Antibody Fv variants against a molluscan protein-disulfide reductase

An arginine on a helix, just past a pair of cysteines, marked the site on the target, a protein-disulfide reductase from Mollusca. Around it lay prolines, glutamates and lysines. All structures and outcomes here were computed rather than measured, with each effect judged by comparing predicted interfaces.

Target sequence, possibly one domain of the protein: MALEKLSGKVVKKGKDVDLSEFDVVGLYFSAHWCPPCRGFTPELAKFYETPGERAPGTKFEIVFISSDRDQGSFDEYYGEMPWAALKFDERDTKTELAGMFQVRGIPTLVILDGKTGETLDAQARNTVMEMIDAKDFNKDKWGK

Starting Fv: VH: EVQLVESGGGLIQPGGSLRLSCAASGFTFSLYKMSWVRQAPGKGLEWVSVITWDDKAYYADSVKGRFTISRDNSKNTLYLQMNSLRAEDTAVYYCARGILKFLQYWGQGTLVTVSS VL: DIQMTQSPSSVSASVGDRVTITCRASQGISDYLAWYQQKPGKAPKLLIYAANYLTSGVPSRFSGSGSGTDFTLTISSLQPEDFATYYCQQSYSRPKLTFGPGTKVDIK

In silico complex, binder last:
């Protein structure tokens, strides 16, 4: 359901992304105007870029779902991120996804199985911070 | 692990030119902004330049028009072309990578000395 | 341009002391502030970003506070390895970054 709604709408630095290629997909709800988001984004980037020792072959991607107020603010914030993003003009898709996962605040990270679309962790911000503290960067953490 | 290694520093006369390099490894170089920061001997840190993932370049006023930042993604290398060098450009030059303009990873630096 | 100042310029303290370093911006910079530690002959190390977020791997004795124009770095119990110079840095005035002049912490 969520992965289907994203089909054809996800880019990574100007290039189309096929999310079905990934074992684990993160949906990252965030905005530049949000102070806690600015605190979490660098830690999420550390988690994203650091390979896991026991599961180095797990294909993991993050899709930024922006709550920024305009294209310019989106471009500025996304320009600082190493992962994929939902195209900013897909505002209806952003609203649908936020409703689907009951996103009540940002930053929020939702982890999906990349093949089935099953929600593996709806509050993964805490999970990522705990993993970083434990020096665990294995992307198969969520059992897939 | 992220590694940044600067090279190309040395002694040069005022008015001369020098090109610095920063070899990057341990991350997907083409996805990140890259910065140069310098530190004159016994002095504080001074931001010099930044280049974005899509090659937009920005400079401190003190170097604008004289320095050119560039990148070669096929070689994972950041460059700083320094022209019309002055005594006040004498510094250790660091390359750095960050997120949200906070500089998390730094090289060890390369010394540029501009002296007659 | 945004000017950054730091106080004190240097401090001598004993192991176990609480050390407080302040940083002031010439205009409001919200929480766009970082703190770096630099030891002699080494590159700076990011300690704190976005005013109060501790970089992973940095000891919990370090903390940051403040917003707007006035910011504080606190070391709750100084350790011998904390001998260094500490710099604040603003990132509010994009694309420009400005560093403070530094505060040198000496261990008695």
């Amino acid at each position: 359901m969520a992965l289907e709604k994203l089909s054809g709408k996800v880019v990574k630095k100007g290039k189309d992304v096929d999310l079905s290629e990934f074992d684990v997909v993160g949906l990252y709800f965030s905005a530049h105007w949000c102070p806690p988001c600015r605190g979490f984004t660098p830690e999420l980037a550390k988690f994203y870029e650091t390979p896991g020792e026991r599961a180095p072959g797990t294909k993991f991607e993050i899709v930024f779902i922006s709550s920024d107020r305009d294209q310019g603010s989106f471009d500025e914030y996304y320009g600082e991120m190493p992962w994929a993003a939902l195209k900013f003009d897909e505002r209806d898709t952003k609203t649908e996804l936020a409703g689907m996962f009951q996103v009540r605040g940002i930053p929020t990270l939702v982890i999906l199985d990349g093949k089935t679309g099953e929600t593996l962790d709806a509050q993964a911000r805490n999970t990522v911070m705990e993993m970083i503290d434990a020096k665990d960067f294995n992307k198969d953490k969520w059992g897939k | 692990e992220v590694q940044l290694v600067e090279s190309g520093g040395g002694l040069i006369q005022p008015g001369g030119s020098l090109r610095l390099s920063c070899a990057a490894s341990g991350f997907t170089f083409s996805l990140y902004k890259m910065s140069w920061v310098r530190q004159a001997p016994g002095k504080g840190l001074e931001w010099v330049s930044v280049i974005t993932w899509d090659d937009k370049a920005y400079y401190a006023d003190s170097v604008k028009g004289r320095f050119t930042i560039s990148r070669d993604n096929s070689k994972n290398t950041l460059y700083l072309q320094m022209n019309s060098l002055r005594a006040e450009d004498t510094a250790v030059y660091y390359c750095a990578r960050g997120i949200l303009k906070f500089l998390q990873y730094w090289g060890q630096g390369t010394l540029v000395t501009v002296s007659s | 341009d945004i000017q950054m100042t730091q106080s004190p310029s240097s401090v001598s303290a004993s192991v176990g002391d609480r050390v407080t370093i302040t940083c002031r911006a010439s205009q409001g910079i919200s929480d766009y502030l970082a703190w770096y530690q630099q030891k002699p002959g080494k590159a700076p190390k990011l300690l704190i970003y976005a005013a109060n977020y501790l970089t992973s791997g940095v000891p919990s004795r370090f903390s940051g506070s403040g917003s707007g124009t006035d910011f504080t770095l606190t070391i709750s119990s100084l350790q011998p390895e904390d001998f260094a110079t500490y710099y604040c840095q603003q990132s509010y005035s994009r694309p420009k970054l400005t560093f403070g002049p530094g505060t040198k912490v000496d261990i008695k």

Numbering ran sequentially along each chain. Binder residues carry VH or VL, and residues without a prefix belong to the target.

VH L100V + VL S30D was predicted to bind far worse than the start. VH L100, in CDR-H3, had nestled among R38, P42, Y77 and E80, with a backbone hydrogen bond to E80, while VL S30 had no steady contact. The variant could not be placed reliably. The shorter valine may have underfilled the leucine's site, though neither mutation was tested alone.

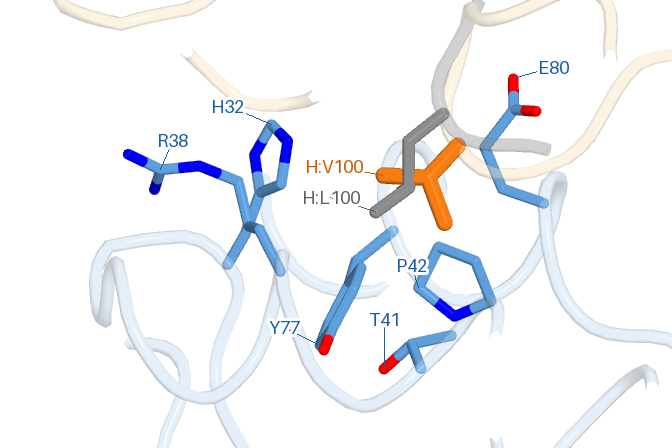
VH L100V, with the old side chain in gray, the new one in orange, and target H32, R38, T41, P42, Y77 and E80 in blue. Each close-up shows one of several predicted models, with close polar atoms joined by dashes; a bond that most other predictions lack is treated as absent in the text.

VH L100I + VL D31E was predicted to destabilize the complex severely. Besides altering the leucine, it lengthened the CDR-L1 aspartate that formed a salt bridge with R38, and no dependable pose emerged. Both mutations kept the chemical class of the side chain, which suggested that shape or reach mattered at one or both positions.

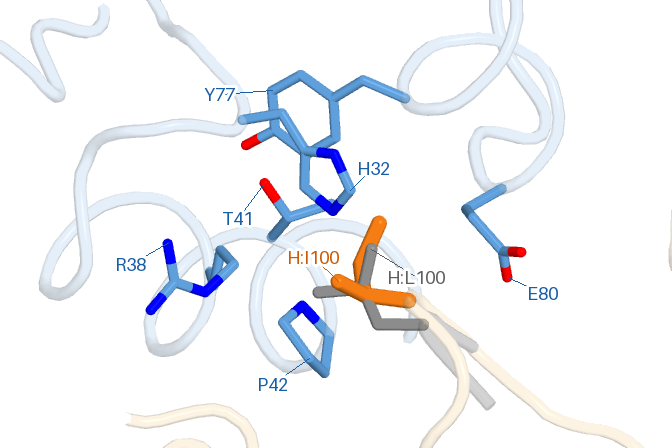
VH L100I among target H32, R38, T41, P42, Y77 and E80.

With VH Y32H + VL Y49Q, predicted binding was much weaker. VH Y32, in CDR-H1, had hydrogen-bonded to E49 and rested on P82. The framework residue VL Y49 had covered G39 and P42, with hydrogen bonds to E43 and the G39 backbone. The new contacts were uncertain, but glutamine was plausibly a poor substitute for a flat ring lying against a helix.

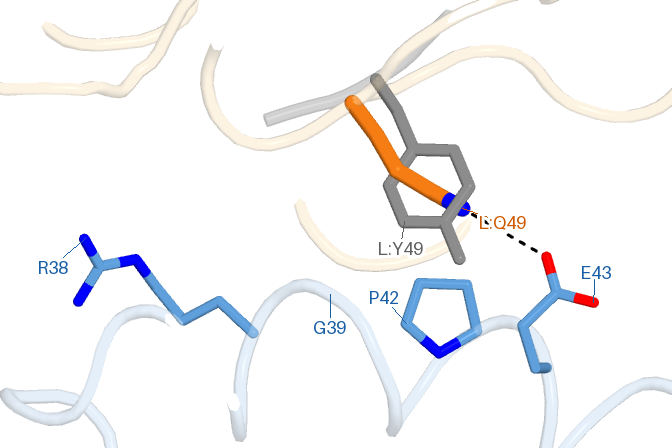
VL Y49Q beside target R38, G39, P42 and E43.

VH W53E + VH L100Y was predicted to bind much worse. VH W53, in CDR-H2, had lain against K13. Glutamate could in principle pair with that lysine, but the model found no trustworthy arrangement. Lost aromatic surface, crowding by tyrosine in the leucine's site, or both could have been responsible.

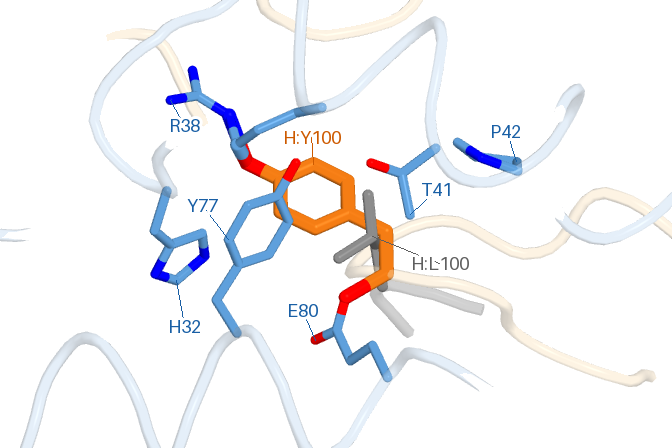
VH L100Y with target H32, R38, T41, P42, Y77 and E80.

VH L100V + VL D31T gave far weaker predicted binding, and the start remained the running best. Both original residues had contacted R38, so the pair shortened one of its neighbors and removed the charge from another. Without a reliable pose, the cost could not be traced to particular contacts.

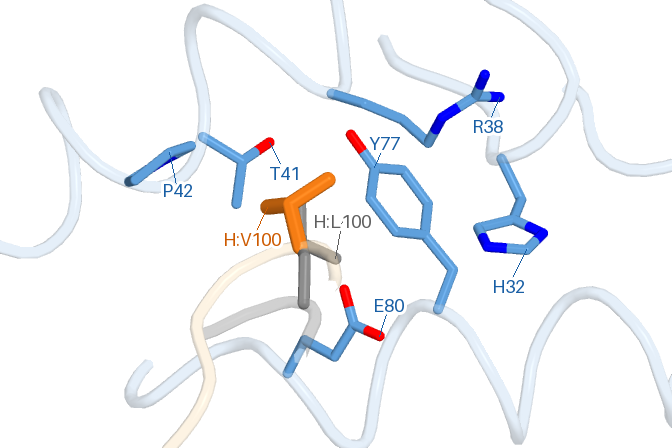
VH L100V surrounded by target H32, R38, T41, P42, Y77 and E80.

VL S30D + VL T55D was predicted to stabilize the complex and became the running best. The serine had made no steady contact, and the threonine had only grazed E43. Now VL D30 in CDR-L1 formed a salt bridge with R38, VL D55 in CDR-L2 formed one with K46, and VH I99 reached A45. The new charge pairs apparently outweighed the cost of placing VL D55 near the equally negative E43. Both mutations were carried forward.

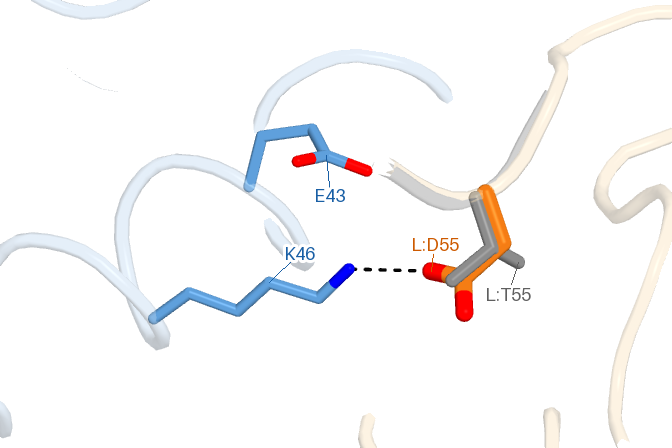
VL T55D near target E43 and K46.

VL A50G + VL Y53V left predicted binding about the same and was not kept. In CDR-L2, VL position 50 had no steady contact before or after, and valine lay on G39 as the tyrosine had. VH L100 gained T41, while the VL D30 salt bridge disappeared, along with packing by VH K33 on E80 and VH I99 on A45. The ring at VL position 53 seemed dispensable in this pairing.

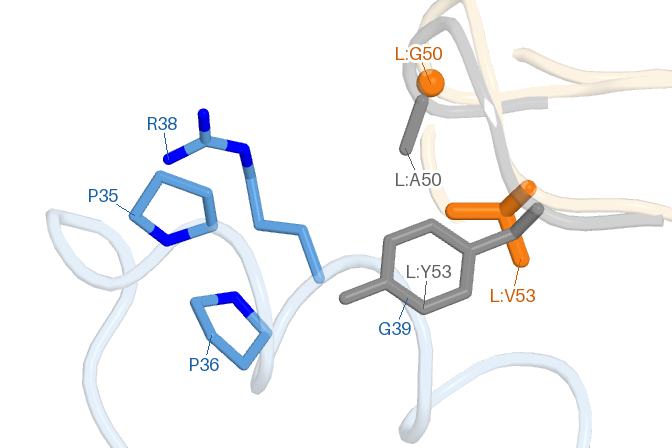
VL Y53V + VL A50G with target P35, P36, R38 and G39.

VH Y32H + VL L54K was predicted to bind about as well as the running best, which stayed in place. Histidine preserved the hydrogen bond to E49 but gave up packing on E49 and P82, and VL position 54 only brushed E43 either way. VH L31 traded contact with K12 for a backbone hydrogen bond to K13, while VL D55 lost K46 and VH I99 lost A45. This tolerance of histidine pointed to VL Y49Q as the likelier cause of the earlier loss, although the backgrounds differed.

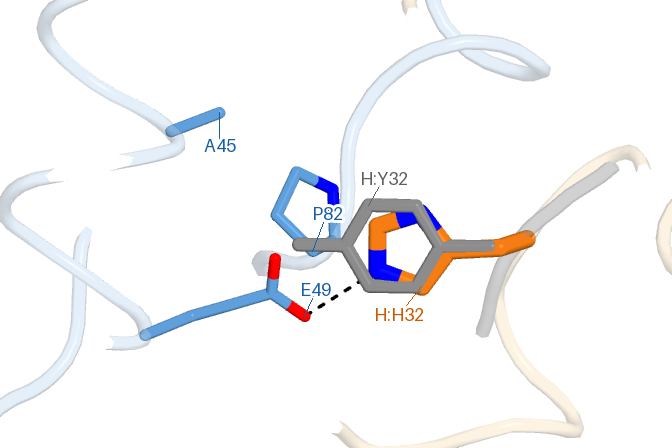
VH Y32H next to target A45, E49 and P82.

VH Y32S + VL S56F was predicted to destabilize the complex greatly. VL S56, in CDR-L2, had hydrogen-bonded to E43 and K46, which a phenylalanine side chain cannot do. Serine at VH position 32 was probably too short to reach E49. The variant had no credible pose, leaving either explanation open.

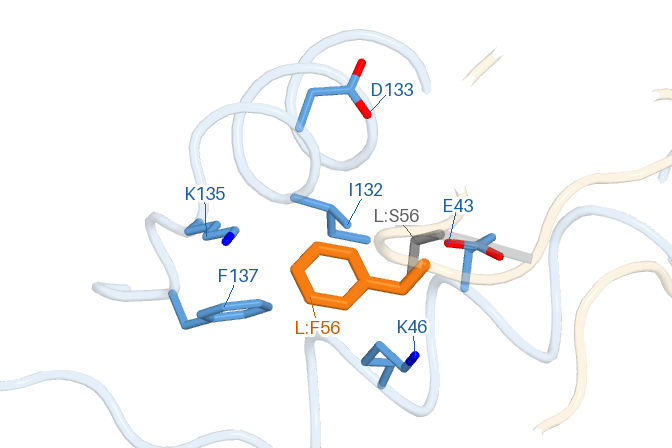
VL S56F with target E43, K46, I132, D133, K135 and F137.

For VH K33F + VH L100M, predicted binding was far weaker. Both original residues had held E80, the CDR-H1 lysine through a salt bridge. Phenylalanine lay on G79 instead, and methionine made no lasting contact. CDR-H3 appeared to shift: VH I99 moved from P42 and A45 to E80, VH K101 met target H32, and VH R97 lost its salt bridge to E49. Releasing both holds on E80 may have let the binder slide.

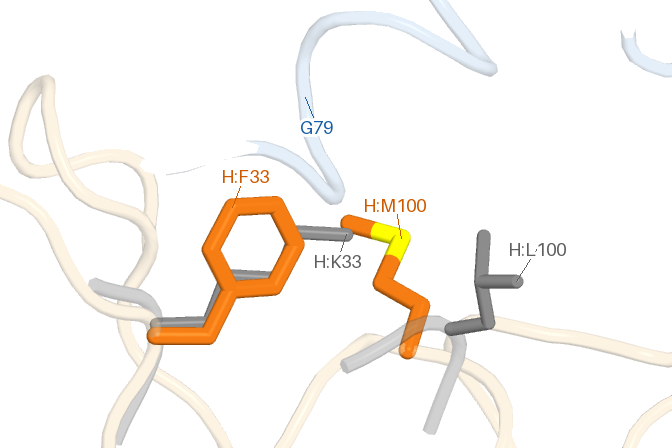
VH L100M + VH K33F near target G79, with the old binder laid onto the new pose.

VH Y32N + VL Y32D was predicted to bind far worse. It removed the VH ring that met E49 and P82, and the CDR-L1 ring that leaned on target H32 and R38. Aspartate might have paired with R38, but no reliable structure resulted. The small polar residues presumably failed to replace the reach or surface of one or both tyrosines.

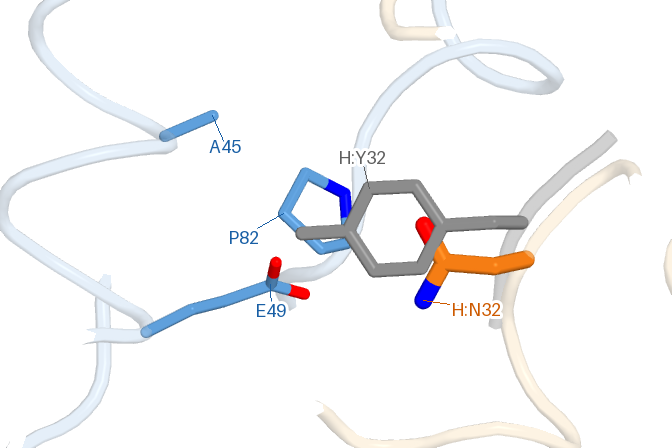
VH Y32N beside target A45, E49 and P82.

VH F27N + VL D31V was predicted to destabilize the complex. In CDR-H1, asparagine lost the phenylalanine's marginal contact with E49. Valine only skimmed R38, where VL D31 had made a salt bridge, and the VL D30 bridge vanished too. Leaving R38 without either acidic partner was a likely cause, though the VH mutation could have contributed.

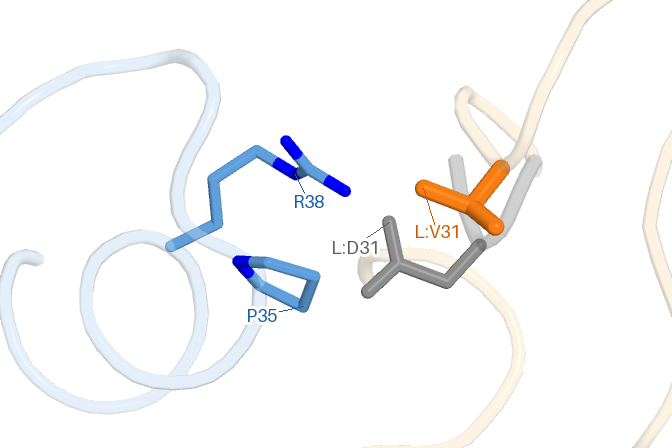
VL D31V near target P35 and R38.

With VH W53Q + VH L100T, predicted binding was much weaker. Glutamine exchanged the tryptophan's contact with K13 for a hydrogen bond to the G79 backbone. Threonine kept the backbone bond to E80 and touched T41, but lost the leucine's packing on R38, P42, Y77 and E80. VH K101 gained bonds to E76 and E80, while VL D30 lost R38. The added polar contacts apparently could not make up for the lost packing.

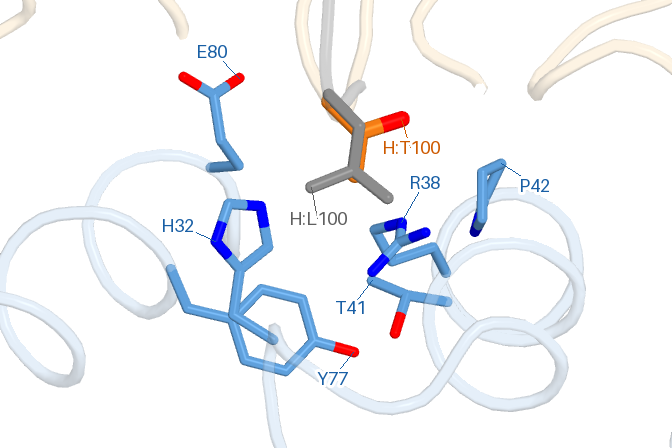
VH L100T among target H32, R38, T41, P42, Y77 and E80.

VH L31F + VH R97K was predicted to bind better and became the running best. In CDR-H1, leucine had touched K12 and P82, and the larger phenylalanine also covered K13. VH K97, in CDR-H3, gave up the arginine's salt bridge to E49, but VH T28 gained hydrogen bonds to that glutamate. VH L100 added T41, while VH I99 lost A45 and VL D30 lost R38. Broader packing along the lysines' hydrocarbon stems and the new bonds to E49 may both have helped.

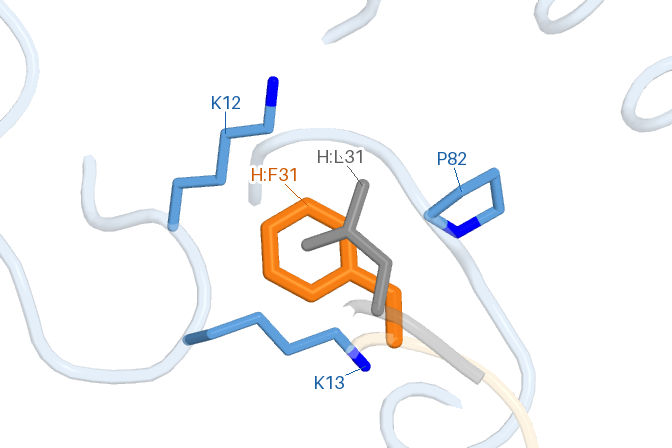
VH L31F with target K12, K13 and P82.

VH F31L + VL D55E gave weaker predicted binding and was not kept. Leucine retained K12 and P82 but lost K13. Glutamate, like aspartate, paired with K46 and sat near E43. Elsewhere, VH Q104 lost K46, VH L100 lost T41 and VL S56 lost its backbone bond to E43, while VH I99 regained A45 and VL Y32 bonded to target H32. The result fitted a benefit from phenylalanine without separating it from the effect of the longer acid.

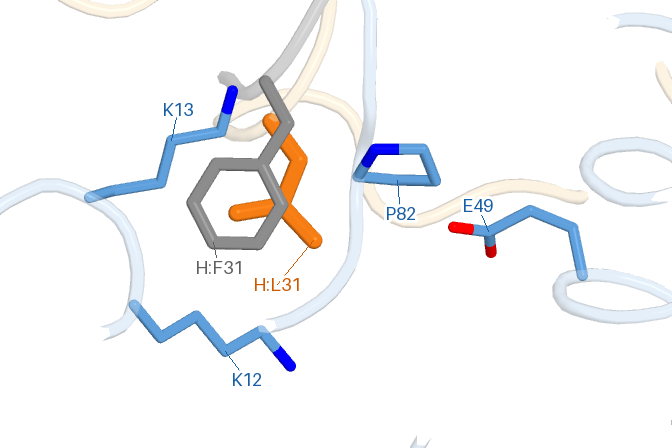
VH F31L with target K12, K13, E49 and P82.

The best design overall carried VH L31F + VH R97K + VL S30D + VL T55D. It was predicted to bind far better than the start, with a confidently modelled interface.

Final Fv: VH: EVQLVESGGGLIQPGGSLRLSCAASGFTFSFYKMSWVRQAPGKGLEWVSVITWDDKAYYADSVKGRFTISRDNSKNTLYLQMNSLRAEDTAVYYCAKGILKFLQYWGQGTLVTVSS VL: DIQMTQSPSSVSASVGDRVTITCRASQGIDDYLAWYQQKPGKAPKLLIYAANYLDSGVPSRFSGSGSGTDFTLTISSLQPEDFATYYCQQSYSRPKLTFGPGTKVDIK

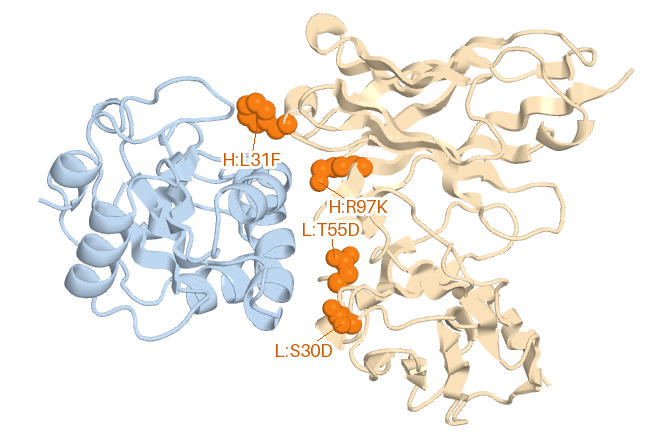
The whole final complex, with the target in pale blue, the binder in pale orange and the side chains that differ from the start as orange spheres.

The predictions favored a closely fitted hydrophobic center, with leucine at VH position 100 against R38, T41, P42, Y77 and E80, and VH I99 and VL Y49 over P42. Every variant replacing that leucine, whether with valine, isoleucine, tyrosine, methionine or threonine, fared far worse, though each carried a second mutation. They also favored aromatics at VH positions 31 and 53 near K13, and a hydrogen-bonding ring, tyrosine or histidine, at VH position 32 for E49.

Around that center, the favored designs matched the target's charges: VL D31 for R38, VL D55 for K46, VH K33 for E80 and VL R94 for E76, with small, polar VL S56 beside E43 and K46. The salt bridges from VL D30 and VH R97 appeared expendable, and VL positions 50, 53 and 54 tolerated the changes tried. Within the limits of paired mutations, the predictions argued against reshaping the central leucine, replacing VH Y32, VL Y32 or VL Y49 with nonaromatic polar residues, adding bulk at VL position 56, or stripping R38 or E80 of its charged partners.